Substitutions at the interface of a nanobody with ribosomal RNA large subunit methyltransferase H

A loop tryptophan, contacted through both its ring and its backbone, distinguished the site on the target, ribosomal RNA large subunit methyltransferase H from Alphaproteobacteria. All structures were predicted, and all binding outcomes were computed from them rather than measured.

Target sequence: MRVIVAAVGRLRDGPEAAMTVDYLQRAAQAGRQIGFKGFDLVEVEGKPPGDMRAEAAALFRATPDDARKILLDERGAEWTSRQLAEKLARWRDDGVACTTFWIGGADGASQGVKDNADEKLAFGRQTWPHRLVRVMISEQVYRAVTILCSTPYHRD

Starting nanobody: EVQLVESGGGLVQPGGSLRLSCAASGFTFSSALMAWYRQAPGKGRELVAGIDYLGRTYYADSVKGRFTISRDNAKNTLYLQMNSLRPEDTAVYYCAAIDFGSGGLSASLHWGQGTLVTVSS

In silico complex, binder last:
């Protein structure tokens, strides 16, 4: 199964971009032995920037057909890291070709994005710096892979 | 109660050095993603450096090779060694903790009060 983090907004070089890429690379290296084909960041922009309908179109264009689509949304479900790992494993075993995590722009996701998501996921009820959200999901995806590999990284 | 207390800020001339400290309590320091942010007058708060649970370090391009982030898990303390300081490094520096907690995706973000660094001749 492929895993894609599709995020509105392009980060230049910097610590958020470096952390995101590093976690996804680690996830890819560990995940190949357990049926994950790759872990990729795709950054998109709407035209004009900040137009939620244009951002939605950009997210949809970055998303493979038949992908499982998870929107990061502060009103979404609060999963544990073990629950995320179990869901990724279940979708892999069910033959899902791709799982895509959607990150909306700084003002959130359009209703069209919310309506097209298969799942909605929250990092608690706290509002996060927008640039940090992709770091957080990439870390949690790596953590989920370590749980599935029984690698000592995650602590309950 | 989570607390992050910064110290070590001050006035320094260009080319000088400072070492910032952040004393942490009220969460599991050793499992947190720790970071330094800064906010210059009239600007937004930016991530300067980060250090993860495994000790991996990350830097803004503007500070690479000049700043060094480190942590001491035995003392629950985060550090920022700032060398070759420039006037554009003038800002309030904030300690930040991303506590992923035992709940996984129920992570929380905590901020210190900040410490002022002024780089001026």
């Amino acid at each position: 199964m492929r895993v894609i983090v599709a995020a509105v907004g392009r980060l230049r070089d910097g610590p958020e971009a470096a952390m995101t890429v590093d976690y996804l690379q680690r996830a890819a290296q560990a995940g190949r032995q357990i049926g994950f084909k790759g872990f990729d960041l795709v950054e998109v922009e709407g035209k004009p920037p900040g137009d939620m309908r244009a951002e939605a179109a950009a997210l949809f264009r970055a998303t493979p057909d038949d992908a499982r689509k998870i929107l990061l949304d502060e009103r979404g479900a609060e999963w544990t890291s073990r629950q995320l790992a179990e869901k990724l494993a279940r979708w892999r075993d069910d033959g899902v070709a791709c799982t895509t995590f959607w990150i909306g722009g700084a003002d959130g996701a359009s209703q069209g994005v919310k309506d097209n998501a298969d799942e909605k996921l929250a990092f608690g009820r706290q509002t996060w710096p927008h640039r940090l959200v992709r770091v957080m999901i990439s870390e949690q995806v790596y953590r989920a892979v370590t749980i599935l590999c029984s690698t000592p990284y995650h602590r309950d | 109660e989570v607390q992050l207390v910064e110290s070590g800020g001050g006035l320094v001339q260009p080319g000088g050095s400072l070492r910032l400290s952040c004393a942490a309590s009220g969460f599991t320091f050793s499992s947190a993603l720790m970071a330094w942010y800064r906010q210059a007058p009239g600007k937004g708060r930016e991530l300067v450096a980060g250090i993860d649970y495994l000790g991996r370090t990350y830097y803004a391009d503007s500070v690479k090779g000049r700043f060094t982030i480190s942590r001491d898990n035995a003392k629950n303390t985060l550090y920022l060694q700032m060398n070759s300081l420039r006037p554009e490094d003038t800002a309030v520096y904030y300690c930040a903790a991303i506590d992923f907690g035992s709940g996984g995706l129920s992570a929380s973000l905590h901020w210190g009060q900040g410490t002022l660094v002024t780089v001026s001749s």

Numbering ran sequentially along each chain, without an antibody scheme. Each nanobody mutant was made from, and compared with, the working design, meaning the best up to that point.

Y58->W replaced a CDR2 tyrosine that lay against target P15, A18, M19 and D22 and hydrogen-bonded to D22. Predicted affinity was essentially unchanged, and the substitution was not kept. Tryptophan preserved the hydrogen bond and reached target Y23, suggesting that either ring could cover this helix.

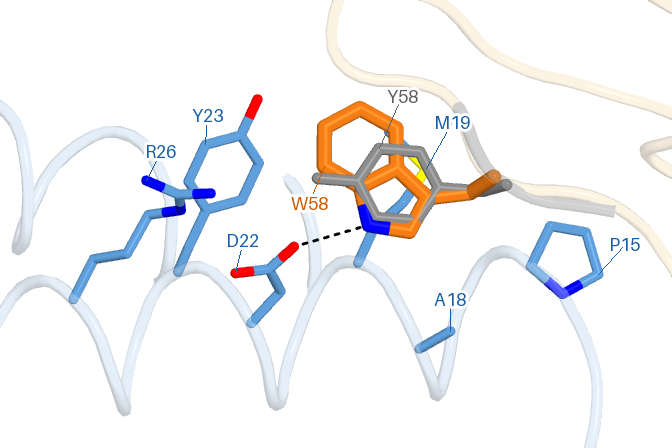
Binder Y58->W beside target P15, A18, M19, D22 and Y23, with the old side chain gray, the new one orange and target residues blue. Throughout, dashed lines are the polar contacts of just the one model drawn; the text goes by what most predictions agree on, which may be fewer bonds.

G50->I + S108->Y enlarged a CDR2 residue that grazed target M19 and a CDR3 residue at the edge of target Q126 and W128. The modelled interface was comparable, so the starting design remained. I50 rested against target M19 while Y108 stayed peripheral, and the added bulk apparently offered little.

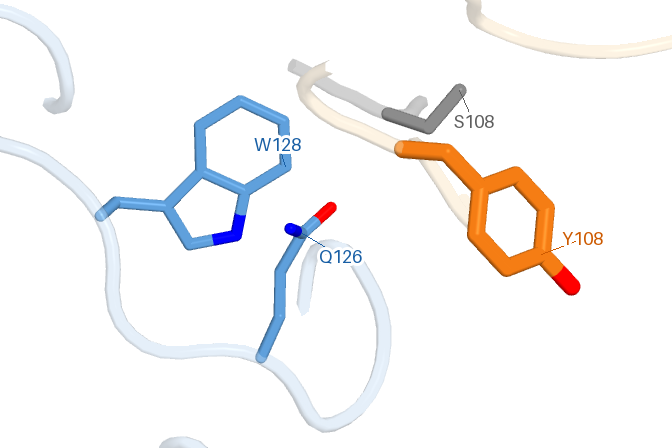
Binder S108->Y with target Q126 and W128.

Y58->V put a small branched side chain where the ring had spanned target P15 to D22. Predicted binding was much weaker. Valine reached only target P15 and M19, and the salt bridge from binder D52 to target R26 disappeared. That bridge had also vanished in both preceding neutral mutants, so reduced helix coverage and the missing hydrogen bond were likelier causes.

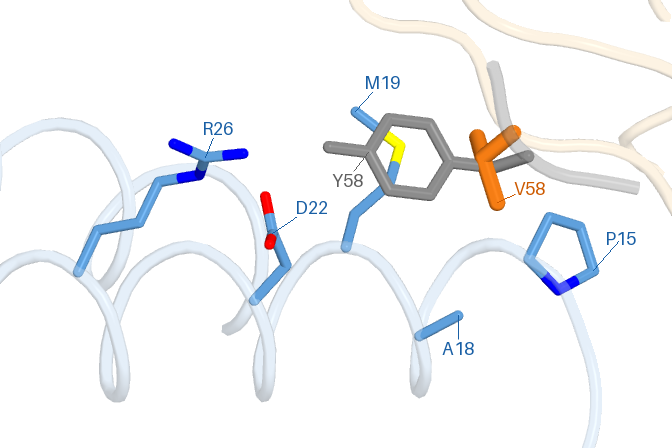
Binder Y58->V against target P15, A18, M19 and D22.

S31->T + R56->K changed a CDR1 serine without a consistent contact and a CDR2 arginine that paired with target D22 but also pressed against the positively charged target R26. Predicted affinity increased, and this became the working design. T31 brushed target R155, while K56 kept the salt bridge without crowding R26. Reduced repulsion was a plausible reason, although neither substitution was tested alone.

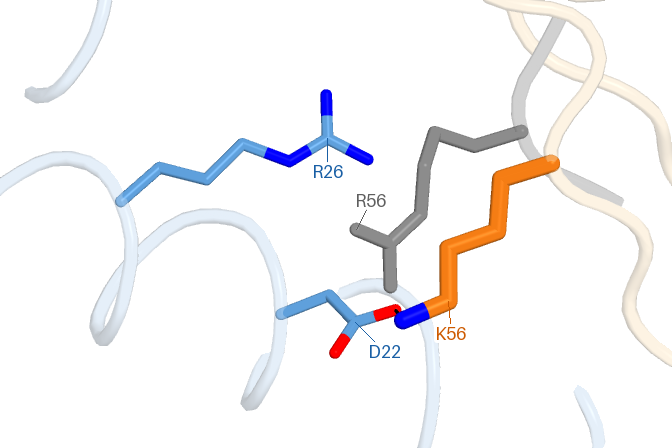
Binder R56->K with target D22 and R26.

Y58->V was repeated in this background, where the tyrosine covered the same helix and hydrogen-bonded to target D22 and R26. The modelled interface deteriorated. Valine again touched only target P15 and M19, probably being too short for the rest and lacking a polar group.

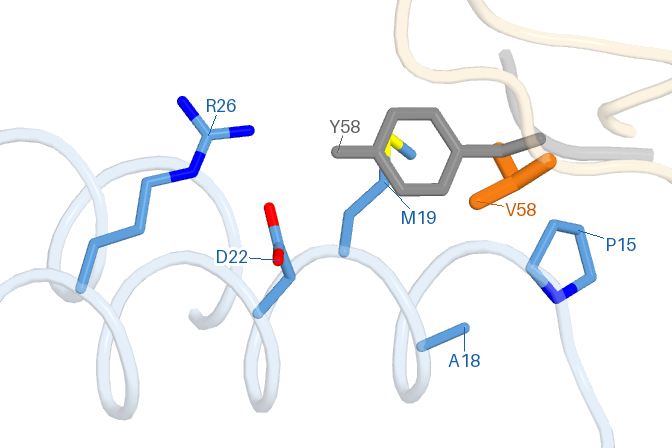
Binder Y58->V with target P15, A18, M19, D22 and R26.

G104->D added an acidic side chain at a CDR3 position that skimmed target W79, T80, S81 and Q140. Predicted binding was stronger, and the substitution was carried forward. Aspartate made only light contacts, but neighboring binder G103 gained a backbone hydrogen bond with target R155, so the benefit may have come from loop conformation.

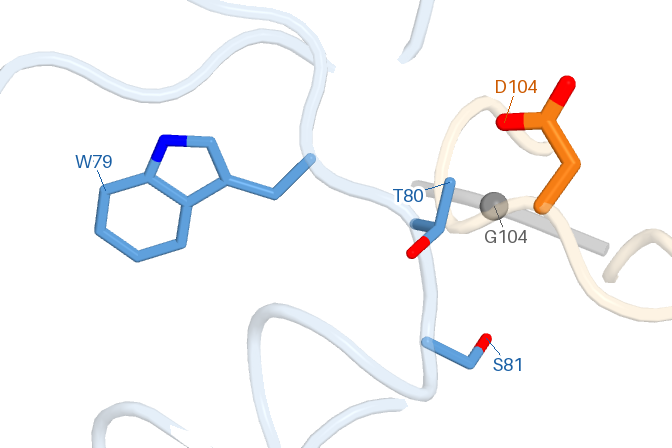
Binder G104->D near target W79, T80 and S81.

S102->R + S106->L replaced two CDR3 serines, the first loosely touching target H154 to D156 and the second target E78, W79 and G124. Predicted affinity held level, and neither was adopted. R102 found no lasting partner, whereas L106 settled among target W79, T80, S81, F123 and Q140. Binder I98 lost contact with target M136, possibly offsetting that gain.

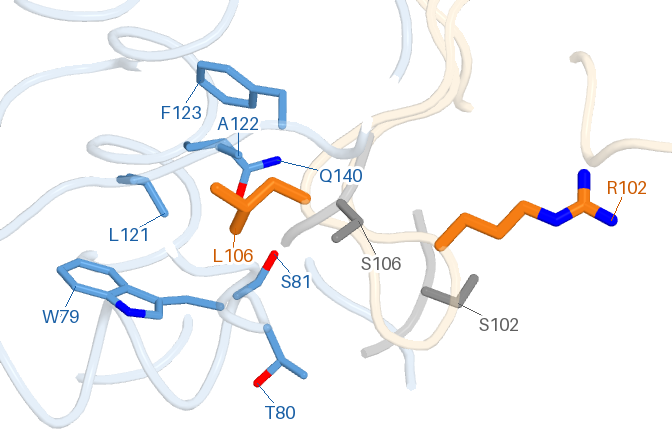
Binder S102->R + S106->L with target W79, T80, S81, F123 and Q140.

F100->P removed a CDR3 phenylalanine that contacted target M136 and E139 and hydrogen-bonded through its backbone to target Q140. Predicted binding was similar, and phenylalanine stayed. Proline met target E139, Q140 and R143. Binder Y53 gained a hydrogen bond to target Y142 as binder G103 lost its own to target R155, perhaps an even exchange.

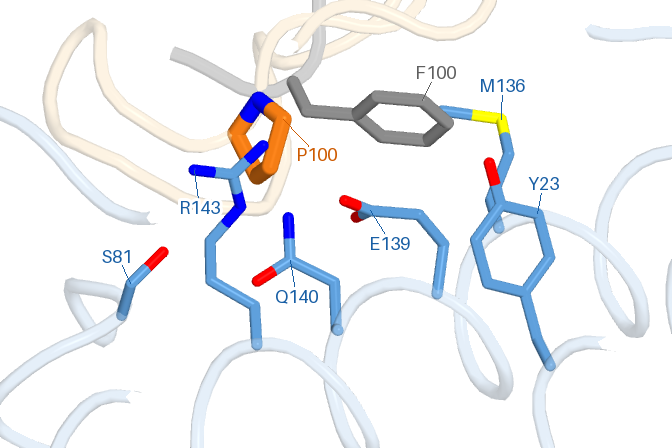
Binder F100->P among target M136, E139, Q140 and R143.

G50->L + L109->F altered the glycine near target M19 and a CDR3 leucine that lay on target W128, P129 and L132, with a backbone hydrogen bond to target Q126. Predicted affinity decreased sharply. L50 contacted target P15 and M19, and F109 kept the nonpolar partners, but the backbone bonds from binder positions 103 and 109 were lost. The extra bulk may have displaced CDR3, though neither substitution could be singled out.

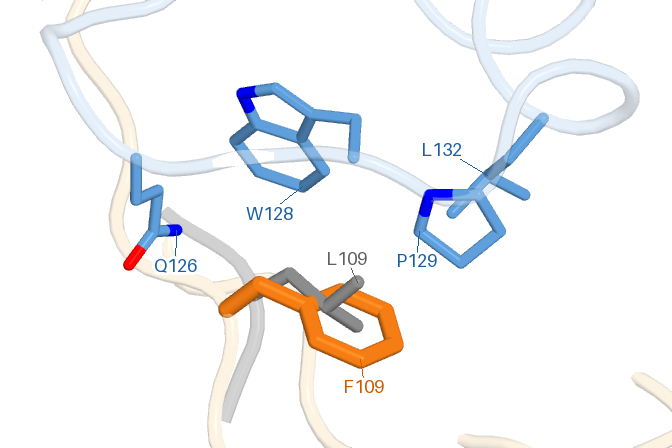
Binder L109->F with target Q126, W128, P129 and L132.

L33->Y + S106->F introduced rings at a CDR1 leucine resting on target M19 and the serine bordering target E78, W79 and G124. The modelled interface deteriorated markedly. Y33 still met target M19, F106 reached target W79, L84, F123 and Q140, and binder G103 lost its backbone bond. These contacts did not explain so large a decline.

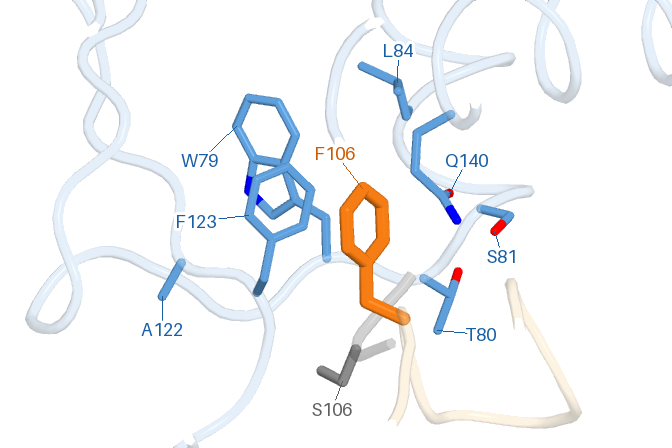
Binder S106->F with target W79, L84, F123 and Q140.

F100->P + D104->S changed the phenylalanine at target M136, E139 and Q140 together with the aspartate lightly touching target W79 to S81 and H154. Predicted affinity increased greatly, and both entered the working design. P100 only grazed target R143, while S104 hydrogen-bonded to target E78. Binder T31, L33 and framework Y37 gained contacts with target Y153, Y23 and P129, respectively. Because proline alone had been neutral, serine appeared to matter in its presence, perhaps by letting the nanobody seat more broadly.

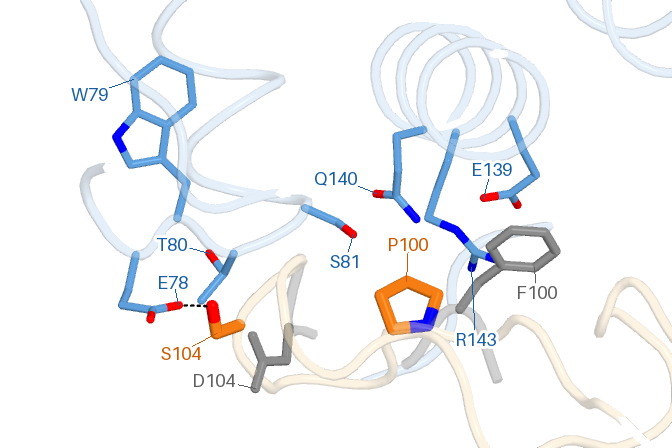
Binder F100->P + D104->S with target E78, W79, E139, Q140 and R143.

K56->P + L105->M replaced the lysine paired with target D22 and a CDR3 leucine nestled among target W79, T80, S81, L84, L121, F123 and Q140, its backbone hydrogen-bonded to that of W79. Predicted binding became far weaker. Proline lost the salt bridge, and methionine lost the backbone bond and contacts with target S81, L84 and L121. Either the missing charge or the poorer pocket fit could have been responsible.

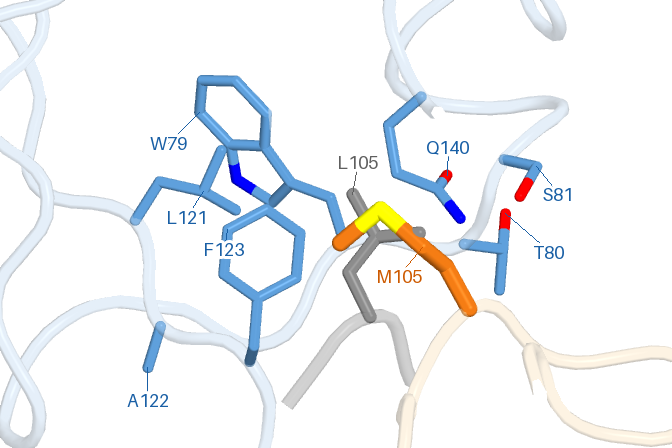
Binder L105->M among target W79, T80, S81, L121, F123 and Q140.

S104->K lengthened the side chain that hydrogen-bonded to target E78. No appreciable change in predicted affinity followed, and serine was retained. Lysine lay along target E78 and T80 without forming a salt bridge, suggesting room for a longer polar residue but no added benefit from positive charge.

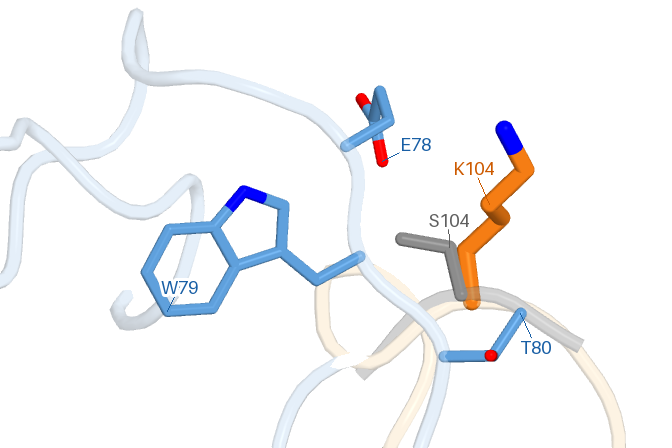
Binder S104->K beside target E78, W79 and T80.

S104->P exchanged the same partner of target E78 for a residue with a constrained backbone. The modelled interface deteriorated substantially. Proline contacted target L121, F123 and Q140 and formed a backbone bond with target G124, and the pose shifted, breaking the recently gained contacts of binder T31, L33 and Y37. Proline had probably redirected the loop, intruding on the pocket used by binder L105.

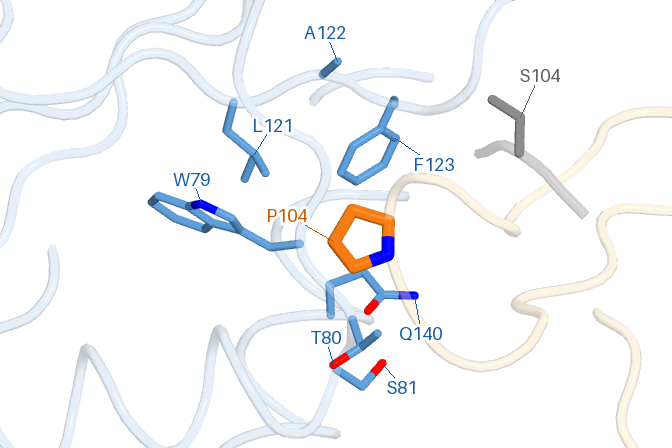
Binder S104->P with target W79, L121, F123 and Q140, the old binder superimposed on the new pose.

K56->R + P100->F restored two starting residues in place of the lysine bridging to target D22 and the proline skirting target R143. A large decrease in predicted affinity resulted. R56 kept the bridge but again crowded target R26, and F100 met target E139 and Q140. The pose shifted, and binder T31, L33 and Y37 lost the same contacts. Charge repulsion, altered CDR3 shape or both may have contributed.

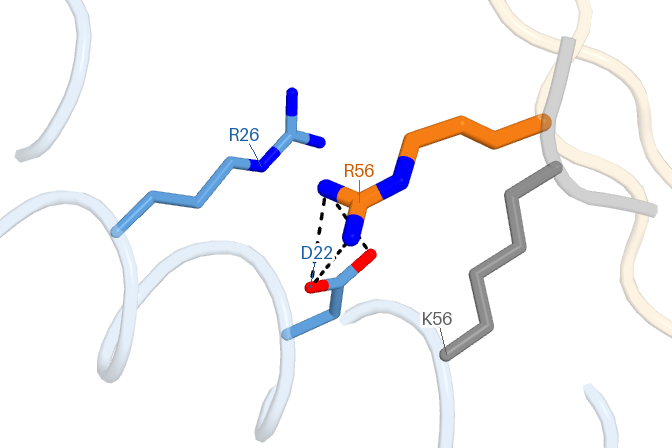
Binder K56->R with target D22 and R26.

The best design overall carried S31->T + R56->K + F100->P + G104->S. Its interface was modelled with confidence, and its predicted binding was much stronger than that of the starting nanobody.

Final nanobody: EVQLVESGGGLVQPGGSLRLSCAASGFTFSTALMAWYRQAPGKGRELVAGIDYLGKTYYADSVKGRFTISRDNAKNTLYLQMNSLRPEDTAVYYCAAIDPGSGSLSASLHWGQGTLVTVSS

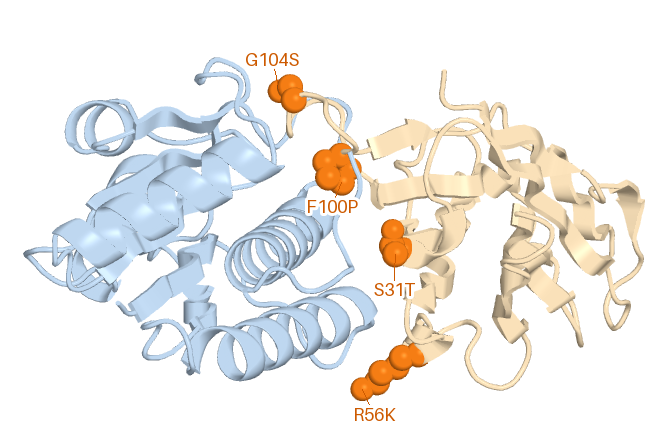
The whole final complex, with the target pale blue, the binder pale orange and side chains differing from the start as orange spheres.

Along the target helix from P15 to R26, the predictions favored a large, hydrogen-bonding aromatic residue at binder position 58, where valine fell short. The best design also placed binder L33 on target M19 and Y23, and matched binder D52 and K56 to target R26 and D22. Lysine appeared preferable to arginine at 56, although that evidence came only from paired substitutions.

In CDR3, the favored arrangement had L105 in the pocket by target W79 and F123, and aliphatic I98 and L109 on target L132 and M136. It combined proline at binder position 100 with serine or lysine at 104, next to target E78. The predictions argued against proline at 104 and against K56->P + L105->M. They also gave no support to added bulk at binder positions 33, 50, 106 or 109, since the paired mutants enlarging those residues were neutral or much worse despite their new contacts.